Replacements in an antibody Fv directed against a bacterial thioredoxin family protein

The target was a bacterial thioredoxin family protein: MKIQVLHIEDCPNWQEAGDRVRLVLDSIGRGDVPVEFVLIRTEAEAVSSGFAGSPTILLDGQDLFPSQGNTADLACRVYLTERGFAGAPTVGQLERTLQEREALSGDRS

The starting Fv, numbered sequentially along each chain, was: VH: QVQLVQSGAEVKKPGASVKVSCKGSGYSSTNDIIHWVRQAPGQRLEWIGEIFARFGLTKYNQKFKGRVTLTVDISASTAYMELSSLRSEDTAVYYCARISLSSTSDALDIWGQGTLVTVSS VL: DVVMTQSPLSLPVTPGEPASISCRSSQSLLLDEGKSSLNWYLQKPGQSPQLLIYGASNRASGVPDRFSGSGSGTDFTLKISRVEAEDVGVYYCMQGIKLPWTFGQGTKVEIK

This is the structural model for those sequences.
């Protein structure tokens, strides 16, 4: 299990996103999973990494929020939350998504 | 220098519509979420809705259901709020304000100067 | 809707003296990680609102350090350590935890 937070320099919400991911991973008993921060500098890097705006959160290379605020541009990403539009997903959104992906993967080891 | 400049005061009759503009300057607006807030005389501030310009995504206060439409003209860096079926209680100063996705404050840090809309028969 | 209640609604002050404004919410404004989604705005006479405090306790850029915010959950306070003449206006708290965002009634600070 591999979590990556892709970000660009001009969009600072990756730090809060990373903190929230860490909080959720610990709360679901996955304190063993590291969170990697990856700086995206070029459009070529964005395309090859699956970047969809800053921050993009990938679980094993797959975007946790594939239908929200996607952009190929080196730009900030908007998330649709219960609090309104925001620059990062909420802890609740992350918890639901990570639990769903873990259940679907059948990771019972 | 970041600014939001709004269109001028309007006087309307009940049942009409009003469209208020909010032009951004001194920055690229594509990473901004534009919010609309109003203040009736002697009343508290009231949130109307928000729009994210890049994708035209909107959320509205359900109080205004069906009467408010938010739009953006990206090429003109201008957001619009249209309020229809006006009533006397819609008399207020209407503000645009922004949240920047390039900031961690998550707050309305830049406000337009306000547009007075008067609804009278 | 989350109801925001300020007190006092009118606050006459003497320049150089401290001032304190209370804001209560009808439900918790706690975000994850212990932050509260509570902002303070000042509307000076004839002007649009301006951001003073975000996240309950963080001063916005350019806001003097005589302004401070505190509190968590449902009870919040804005303090001005030494009121200056330029601080007159109406102060609003605002919750950002649930749509629609809602504001307090406002506290009018004026020189007595």
């Amino acid at each position: 299990m591999k979590i990556q937070v892709l970000h660009i320099e001009d969009c600072p919400n990756w730090q809060e996103a990373g903190d929230r991911v860490r909080l959720v991973l610990d709360s679901i008993g996955r304190g063993d999973v590291p969170v990697e921060f990856v700086l995206i500098r070029t459009e070529a890097e964005a395309v090859s990494s699956g970047f969809a705006g800053s921050p993009t959160i990938l679980l094993d290379g797959q975007d946790l929020f594939p239908s929200q605020g996607n952009t190929a541009d080196l730009a900030c990403r908007v998330y649709l939350t219960e609090r309104g539009f925001a620059g990062a997903p909420t802890v609740g959104q992350l918890e639901r998504t990570l639990q769903e992906r873990e259940a679907l993967s059948g990771d019972r080891s | 220098q970041v600014q939001l400049v709004q269109s001028g005061a309007e006087v309307k009759k009940p049942g009409a519509s009003v469209k208020v503009s909010c032009k951004g300057s001194g920055y690229s607006s594509t990473n901004d979420i534009i919010h609309w807030v109003r203040q009736a005389p002697g009343q508290r501030l009231e949130w109307i809705g928000e729009i994210f310009a890049r994708f035209g995504l909107t959320k509205y206060n359900q109080k205004f259901k069906g009467r408010v439409t938010l739009t953006v003209d990206i090429s003109a860096s201008t957001a619009y709020m249209e309020l229809s079926s006006l009533r006397s209680e819609d008399t207020a100063v209407y503000y645009c304000a922004r949240i920047s996705l390039s900031s961690t404050s998550d707050a309305l840090d830049i406000w337009g100067q306000g547009t007075l809309v008067t609804v009278s028969s | 809707d989350v109801v925001m209640t300020q007190s006092p609604l009118s606050l006459p002050v003497t320049p150089g003296e401290p001032a304190s404004i209370s804001c209560r919410s009808s439900q918790s404004l706690l975000l994850d990680e212990g932050k509260s989604s509570l902002n303070w705005y000042l509307q000076k006479p004839g002007q649009s609102p301006q951001l003073l405090i975000y996240g309950a306790s963080n001063r916005a850029s350019g806001v003097p350090d005589r302004f401070s915010g505190s509190g968590s959950g449902t009870d919040f306070t804005l303090k001005i350590s030494r009121v200056e003449a330029e601080d007159v206006g109406v102060y609003y708290c605002m919750q950002g935890i649930k749509l629609p965002w809602t504001f307090g009634q406002g506290t009018k600070v004026e020189i007595k």

All structures and changes in binding were predicted by computation, and none was measured.

The first mutant changed heavy-chain Ile51 to Leu, Phe52 to Trp and Phe55 to Met. In the starting template, Ile51 grazed target Phe85, Phe52 lay against target Val78 and Phe85, and Phe55 rested on target Gly69. In predicted binding, the mutant was far inferior to the template. Trp52 additionally reached target Gly69 and Leu80, but Met55 found no stable partner, the pose shifted, and heavy-chain Leu101 lost its hold on target Asn13, Cys76 and Val78. The bulkier indole may have displaced the binder, although its effect was not isolated.

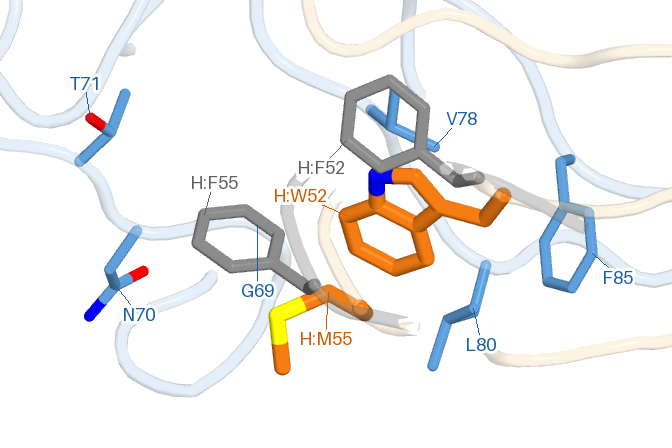
Heavy-chain Phe52 to Trp and Phe55 to Met, with old side chains gray, new ones orange, and target residues including Gly69, Val78 and Phe85 blue. Dashes in these pictures mark polar contacts in a single prediction; only those that persist from model to model count as bonds in the text.

Heavy-chain Ile51, at the fringe of target Phe85, was next changed to Val. The computed verdict was an equivalent binder, and the template was retained. Valine brushed Phe85 just as lightly, suggesting that the extra methyl group of isoleucine contributed little.

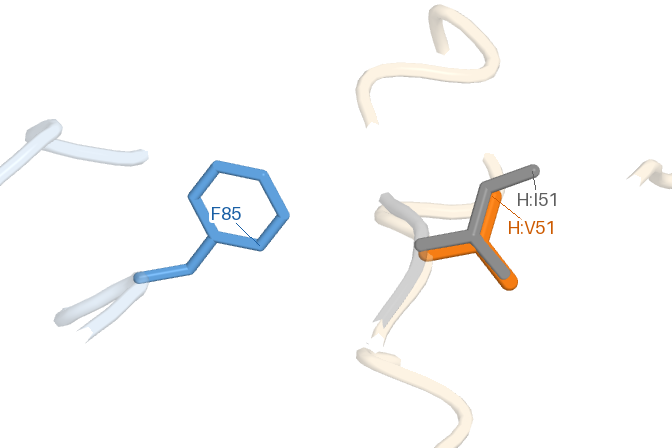
Heavy-chain Ile51 to Val beside target Phe85.

Heavy-chain Ser103, which lightly touched target Pro12 and Asn13, was changed to Ala. The modelled affinity was severely compromised. Alanine made no steady contact, and neighbouring heavy-chain Thr104 came away from Pro12. These small losses hardly explained so large an effect, though the hydroxyl may have helped to shape the CDR-H3 loop.

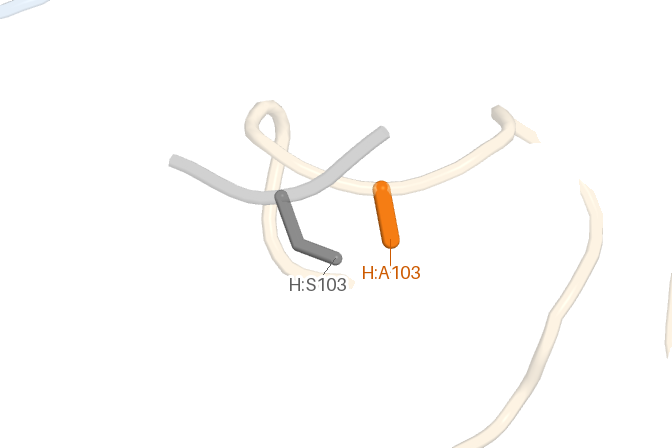
Heavy-chain Ser103 to Ala, with the old binder laid onto the new pose.

Heavy-chain Phe55 to Tyr was combined with light-chain Ile97 to Leu and Leu99 to Ser. On the target, Phe55 had met Gly69, Ile97 had grazed Arg83, and Leu99 had covered Arg83 and Gly84. The prediction placed this mutant on the losing side of the comparison. Tyr55 hydrogen-bonded to the backbone of target Gly69 and Asn70, and Leu97 settled against Arg83. However, Ser99 only skimmed target Glu82, and heavy-chain Lys59 left target Phe85. Losing the packing of Leu99 plausibly outweighed the gains.

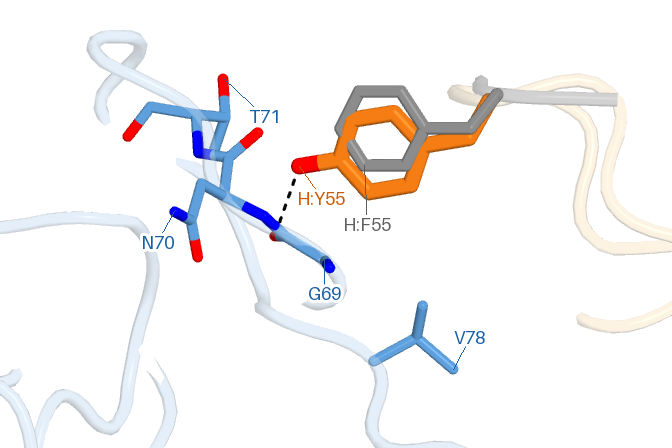
Heavy-chain Phe55 to Tyr near target Gly69, Asn70 and Thr71.

Light-chain Glu33, which lay against target Arg20 and near the like charge of target Glu16, was changed to Pro. According to the model, this likely enhanced binding, and the mutant became the template. Proline packed against Leu23 in the target helix, and heavy-chain Asp106 gained a salt bridge to target Arg83. A nonpolar contact and a stiffer CDR-L1 loop may both have helped. Relief of repulsion was a less certain explanation, because light-chain Asp32 now approached Glu16 instead.

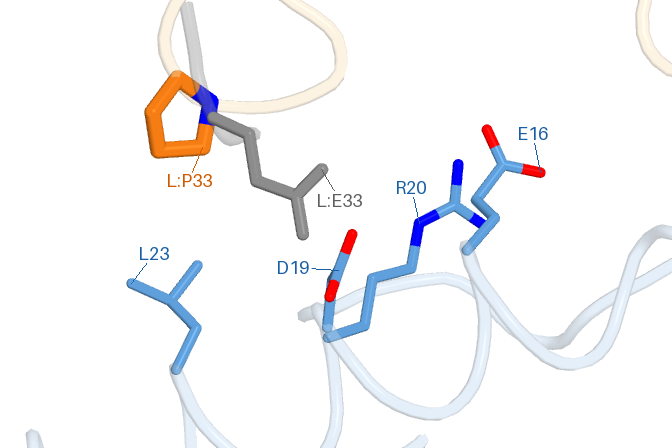
Light-chain Glu33 to Pro beside target Glu16, Arg20 and Leu23.

The next mutant carried heavy-chain Phe52 to Met with light-chain Asp32 to Gln and Lys35 to His. Phe52 had contacted target Val78 and Phe85, Asp32 had formed a salt bridge with target Arg20 close to Glu16, and Lys35 had lacked a stable partner. The mutant was predicted to perform worse than the template. Met52 kept both partners, Gln32 hydrogen-bonded to Glu16 and Arg20, and His35 brushed Glu16. Giving up the salt bridge or the aromatic ring may have cost more than the removal of a like charge returned.

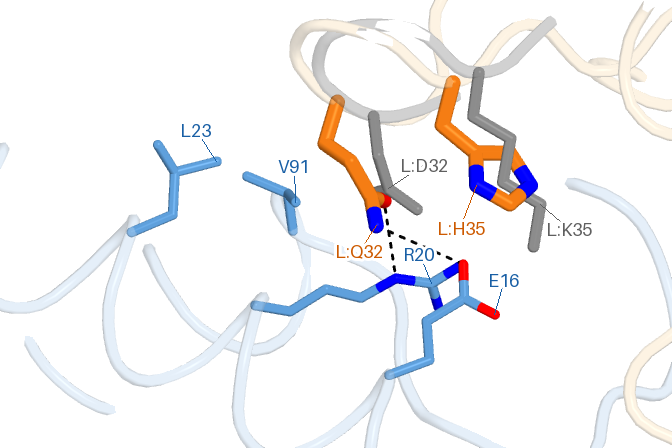
Light-chain Asp32 to Gln and Lys35 to His near target Glu16 and Arg20.

Heavy-chain Phe52 to Met was then combined with light-chain Leu31 to Trp and Lys98 to Tyr. On the target, Phe52 had rested on Val78 and Phe85, Leu31 had lain along Arg83, and Lys98 had grazed Glu82 and Arg83. Expected binding was far inferior to that of the template. Met52 again kept its partners, Trp31 touched Arg83 and target Thr90, and Tyr98 made no lasting contact. Tryptophan may have been too bulky, or the lysine charge useful near Glu82, but the contacts did not identify the cause.

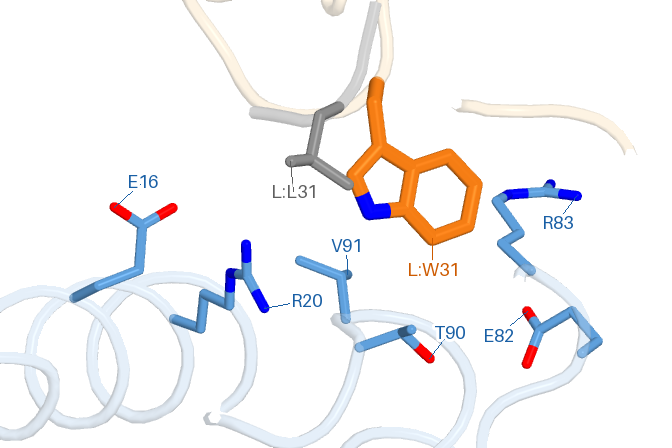
Light-chain Leu31 to Trp among target residues including Glu82, Arg83 and Thr90.

Heavy-chain Leu101 was changed to His. Its side chain had nestled against target Cys76 and Val78 while its backbone hydrogen-bonded to target Asn13. The computed verdict was a greatly impaired binder. Histidine lost that bond and only skimmed target Asp10, Pro12 and Cys76, and heavy-chain Thr104 parted from Pro12. A polar ring apparently suited this nonpolar patch poorly, leaving CDR-H3 without an anchor.

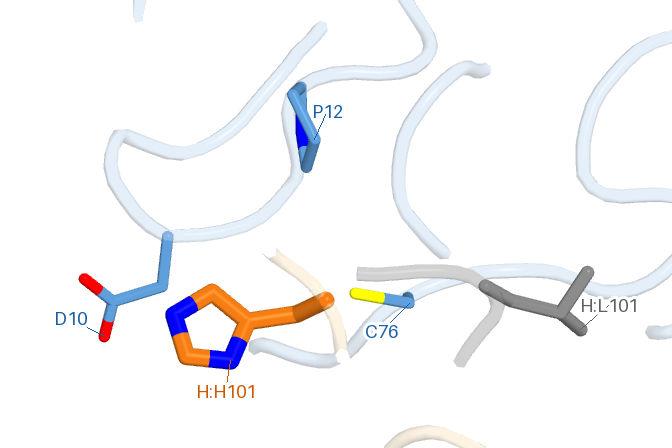
Heavy-chain Leu101 to His near target Asp10, Pro12 and Cys76, with the old binder laid onto the new pose.

Heavy-chain Arg54, which in this template hydrogen-bonded to the backbone of target Cys76, was changed to Tyr. Predicted affinity was essentially conserved, and the replacement was not carried forward. Tyrosine bonded to target Asp73 instead, while heavy-chain Asn31 left Cys76. One polar interaction seemed to compensate for another, implying that a positive charge was not essential here.

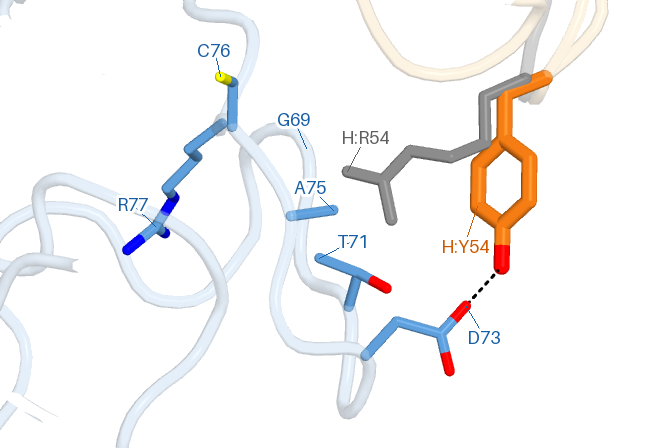
Heavy-chain Arg54 to Tyr near target Asp73, Ala75 and Cys76.

Heavy-chain Phe55, still resting on target Gly69, was changed to Gln. This replacement came out ahead in predicted binding and entered the template. Glutamine preserved the packing and added hydrogen bonds to the backbone of target Gly69 and Asn70. Its amide probably suited this loop because it could pair with peptide groups, as a phenyl ring could not. Tyrosine had made similar bonds, but the accompanying light-chain replacements may have masked any benefit.

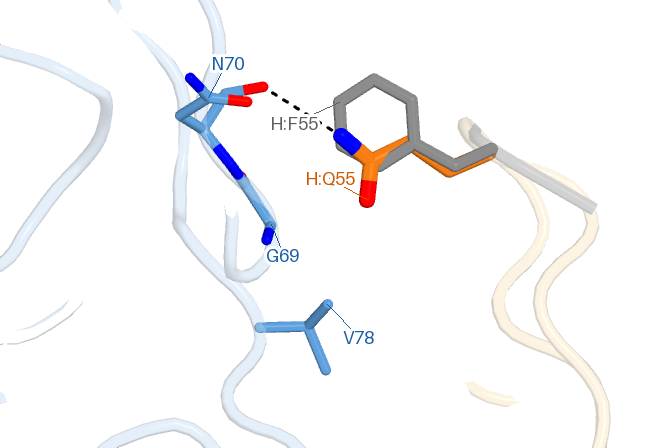
Heavy-chain Phe55 to Gln beside target Gly69, Asn70 and Val78.

Heavy-chain Phe52, now packed against target Val78, was changed to Leu. The model indicated that this likely diminished binding. Leucine touched both Val78 and target Phe85, but heavy-chain Gln55 lost its packing and hydrogen bonds at target Gly69 and Asn70. The phenyl ring may therefore have helped to position CDR-H2, a reading consistent with the poorer predictions for mutants containing Trp or Met here.

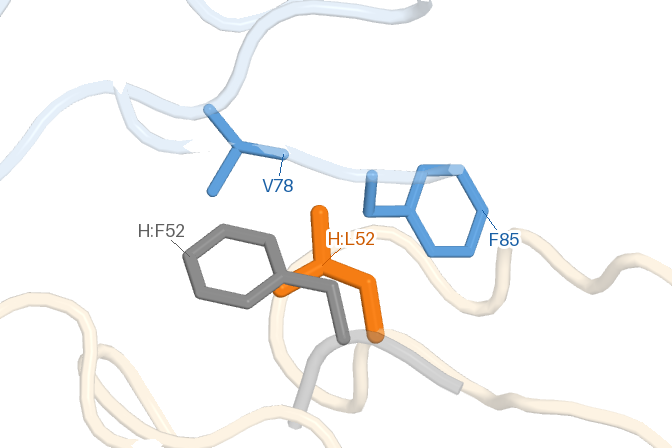
Heavy-chain Phe52 to Leu beside target Val78 and Phe85.

Light-chain Ser36, which had no stable contact with the target, was changed to Tyr. The mutant was computed to perform on par with the template, which was kept. Tyrosine found no partner either, so the position presumably lay outside the binding surface.

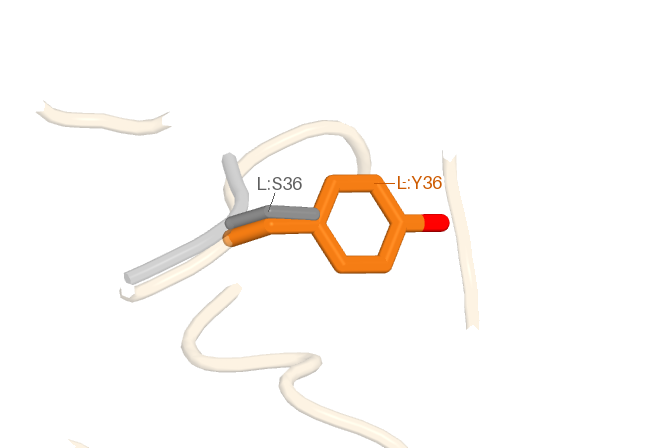
Light-chain Ser36 to Tyr, with no target residue near enough to be drawn.

Heavy-chain Ser29 to Ile, Ile33 to Leu and Ser102 to Leu were introduced together. Ser29 had made no steady contact, Ile33 had lain against target Phe85, and Ser102 had brushed target Asp10, Pro12 and Cys76. In modelled binding, the mutant was superior to the template and succeeded it. Ile29 remained free of the target, Leu33 stayed on Phe85, and Leu102 packed against Asp10. Heavy-chain Arg54 and Lys59 gained contact with target Ala75 and Leu80, respectively, while heavy-chain Asn31 and Arg54 released Cys76. Fuller packing was a plausible cause, but no single replacement could be credited.

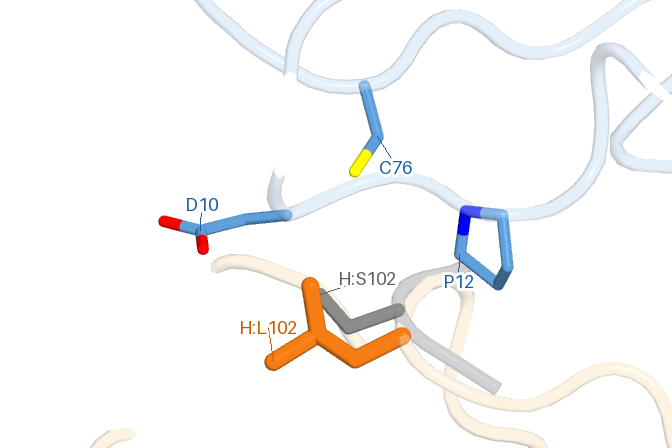
Heavy-chain Ser102 to Leu near target Asp10, Pro12 and Cys76.

Heavy-chain Glu50 to Arg and Lys59 to Glu were combined with light-chain Leu31 to Val. On the target, Glu50 had contacted Phe85 and hydrogen-bonded to its backbone, Lys59 had touched Leu80 and Phe85, and Leu31 had flanked Arg83. The mutant lost to the template in predicted binding. Arg50 and Glu59 both bonded to the Phe85 backbone, and Val31 added a backbone bond to Arg83. Yet Arg83 lost its salt bridge to heavy-chain Asp106 and its hydrogen bond to light-chain Ser37, and heavy-chain Leu33 slipped off Phe85. These losses probably outweighed the new bonds.

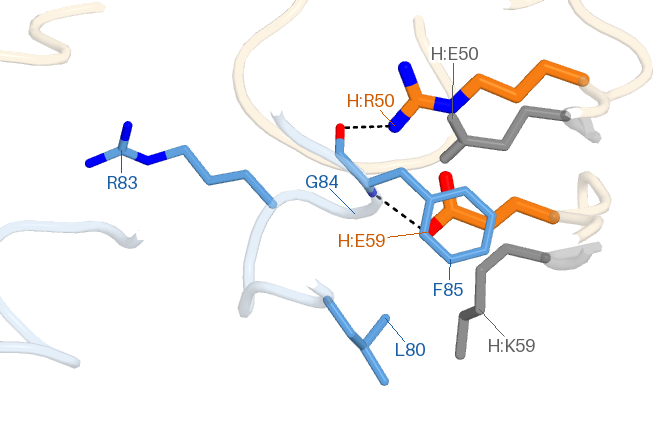
Heavy-chain Glu50 to Arg and Lys59 to Glu near target Leu80, Arg83, Gly84 and Phe85.

The best design thus carried light-chain Glu33 to Pro and heavy-chain Ser29 to Ile, Ile33 to Leu, Phe55 to Gln and Ser102 to Leu. It was predicted to bind far better than the starting Fv, through a confidently modelled interface.

Its sequence was: VH: QVQLVQSGAEVKKPGASVKVSCKGSGYSITNDLIHWVRQAPGQRLEWIGEIFARQGLTKYNQKFKGRVTLTVDISASTAYMELSSLRSEDTAVYYCARISLLSTSDALDIWGQGTLVTVSS VL: DVVMTQSPLSLPVTPGEPASISCRSSQSLLLDPGKSSLNWYLQKPGQSPQLLIYGASNRASGVPDRFSGSGSGTDFTLKISRVEAEDVGVYYCMQGIKLPWTFGQGTKVEIK

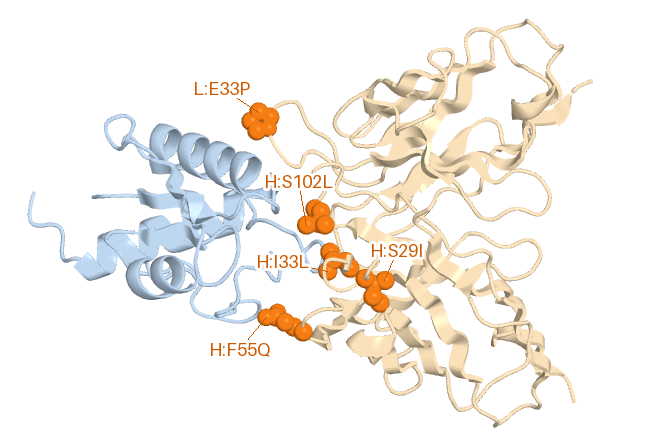
The final complex, with the target pale blue, the binder pale orange and side chains that differ from the start as orange spheres.

Overall, the predictions favored a binder that enclosed target Arg83 and Phe85. Arg83 was met by acidic heavy-chain Asp106, aliphatic light-chain Leu31 and Leu99, and hydrogen bonds from light-chain Ser37, Gly96 and Trp101. Phe85 lay against heavy-chain Leu33, Leu57 and Lys59, with heavy-chain Glu50 bonding to its backbone. In the heavy chain, the preferred residues were nonpolar Leu101 and Phe52 at target Cys76 and Val78, hydrogen-bonding Gln55 at target Gly69 and Asn70, and Ser103 within CDR-H3. Along the target helix, light-chain Pro33 was favored beside Leu23, with light-chain Asp32 pairing with Arg20.

Heavy-chain positions 51 and 54 and light-chain position 36 tolerated the single replacements tried. The predictions argued against histidine at heavy-chain position 101, removing the hydroxyl of Ser103 or replacing Phe52 and, less directly, against disturbing the side chains gathered around target Arg83.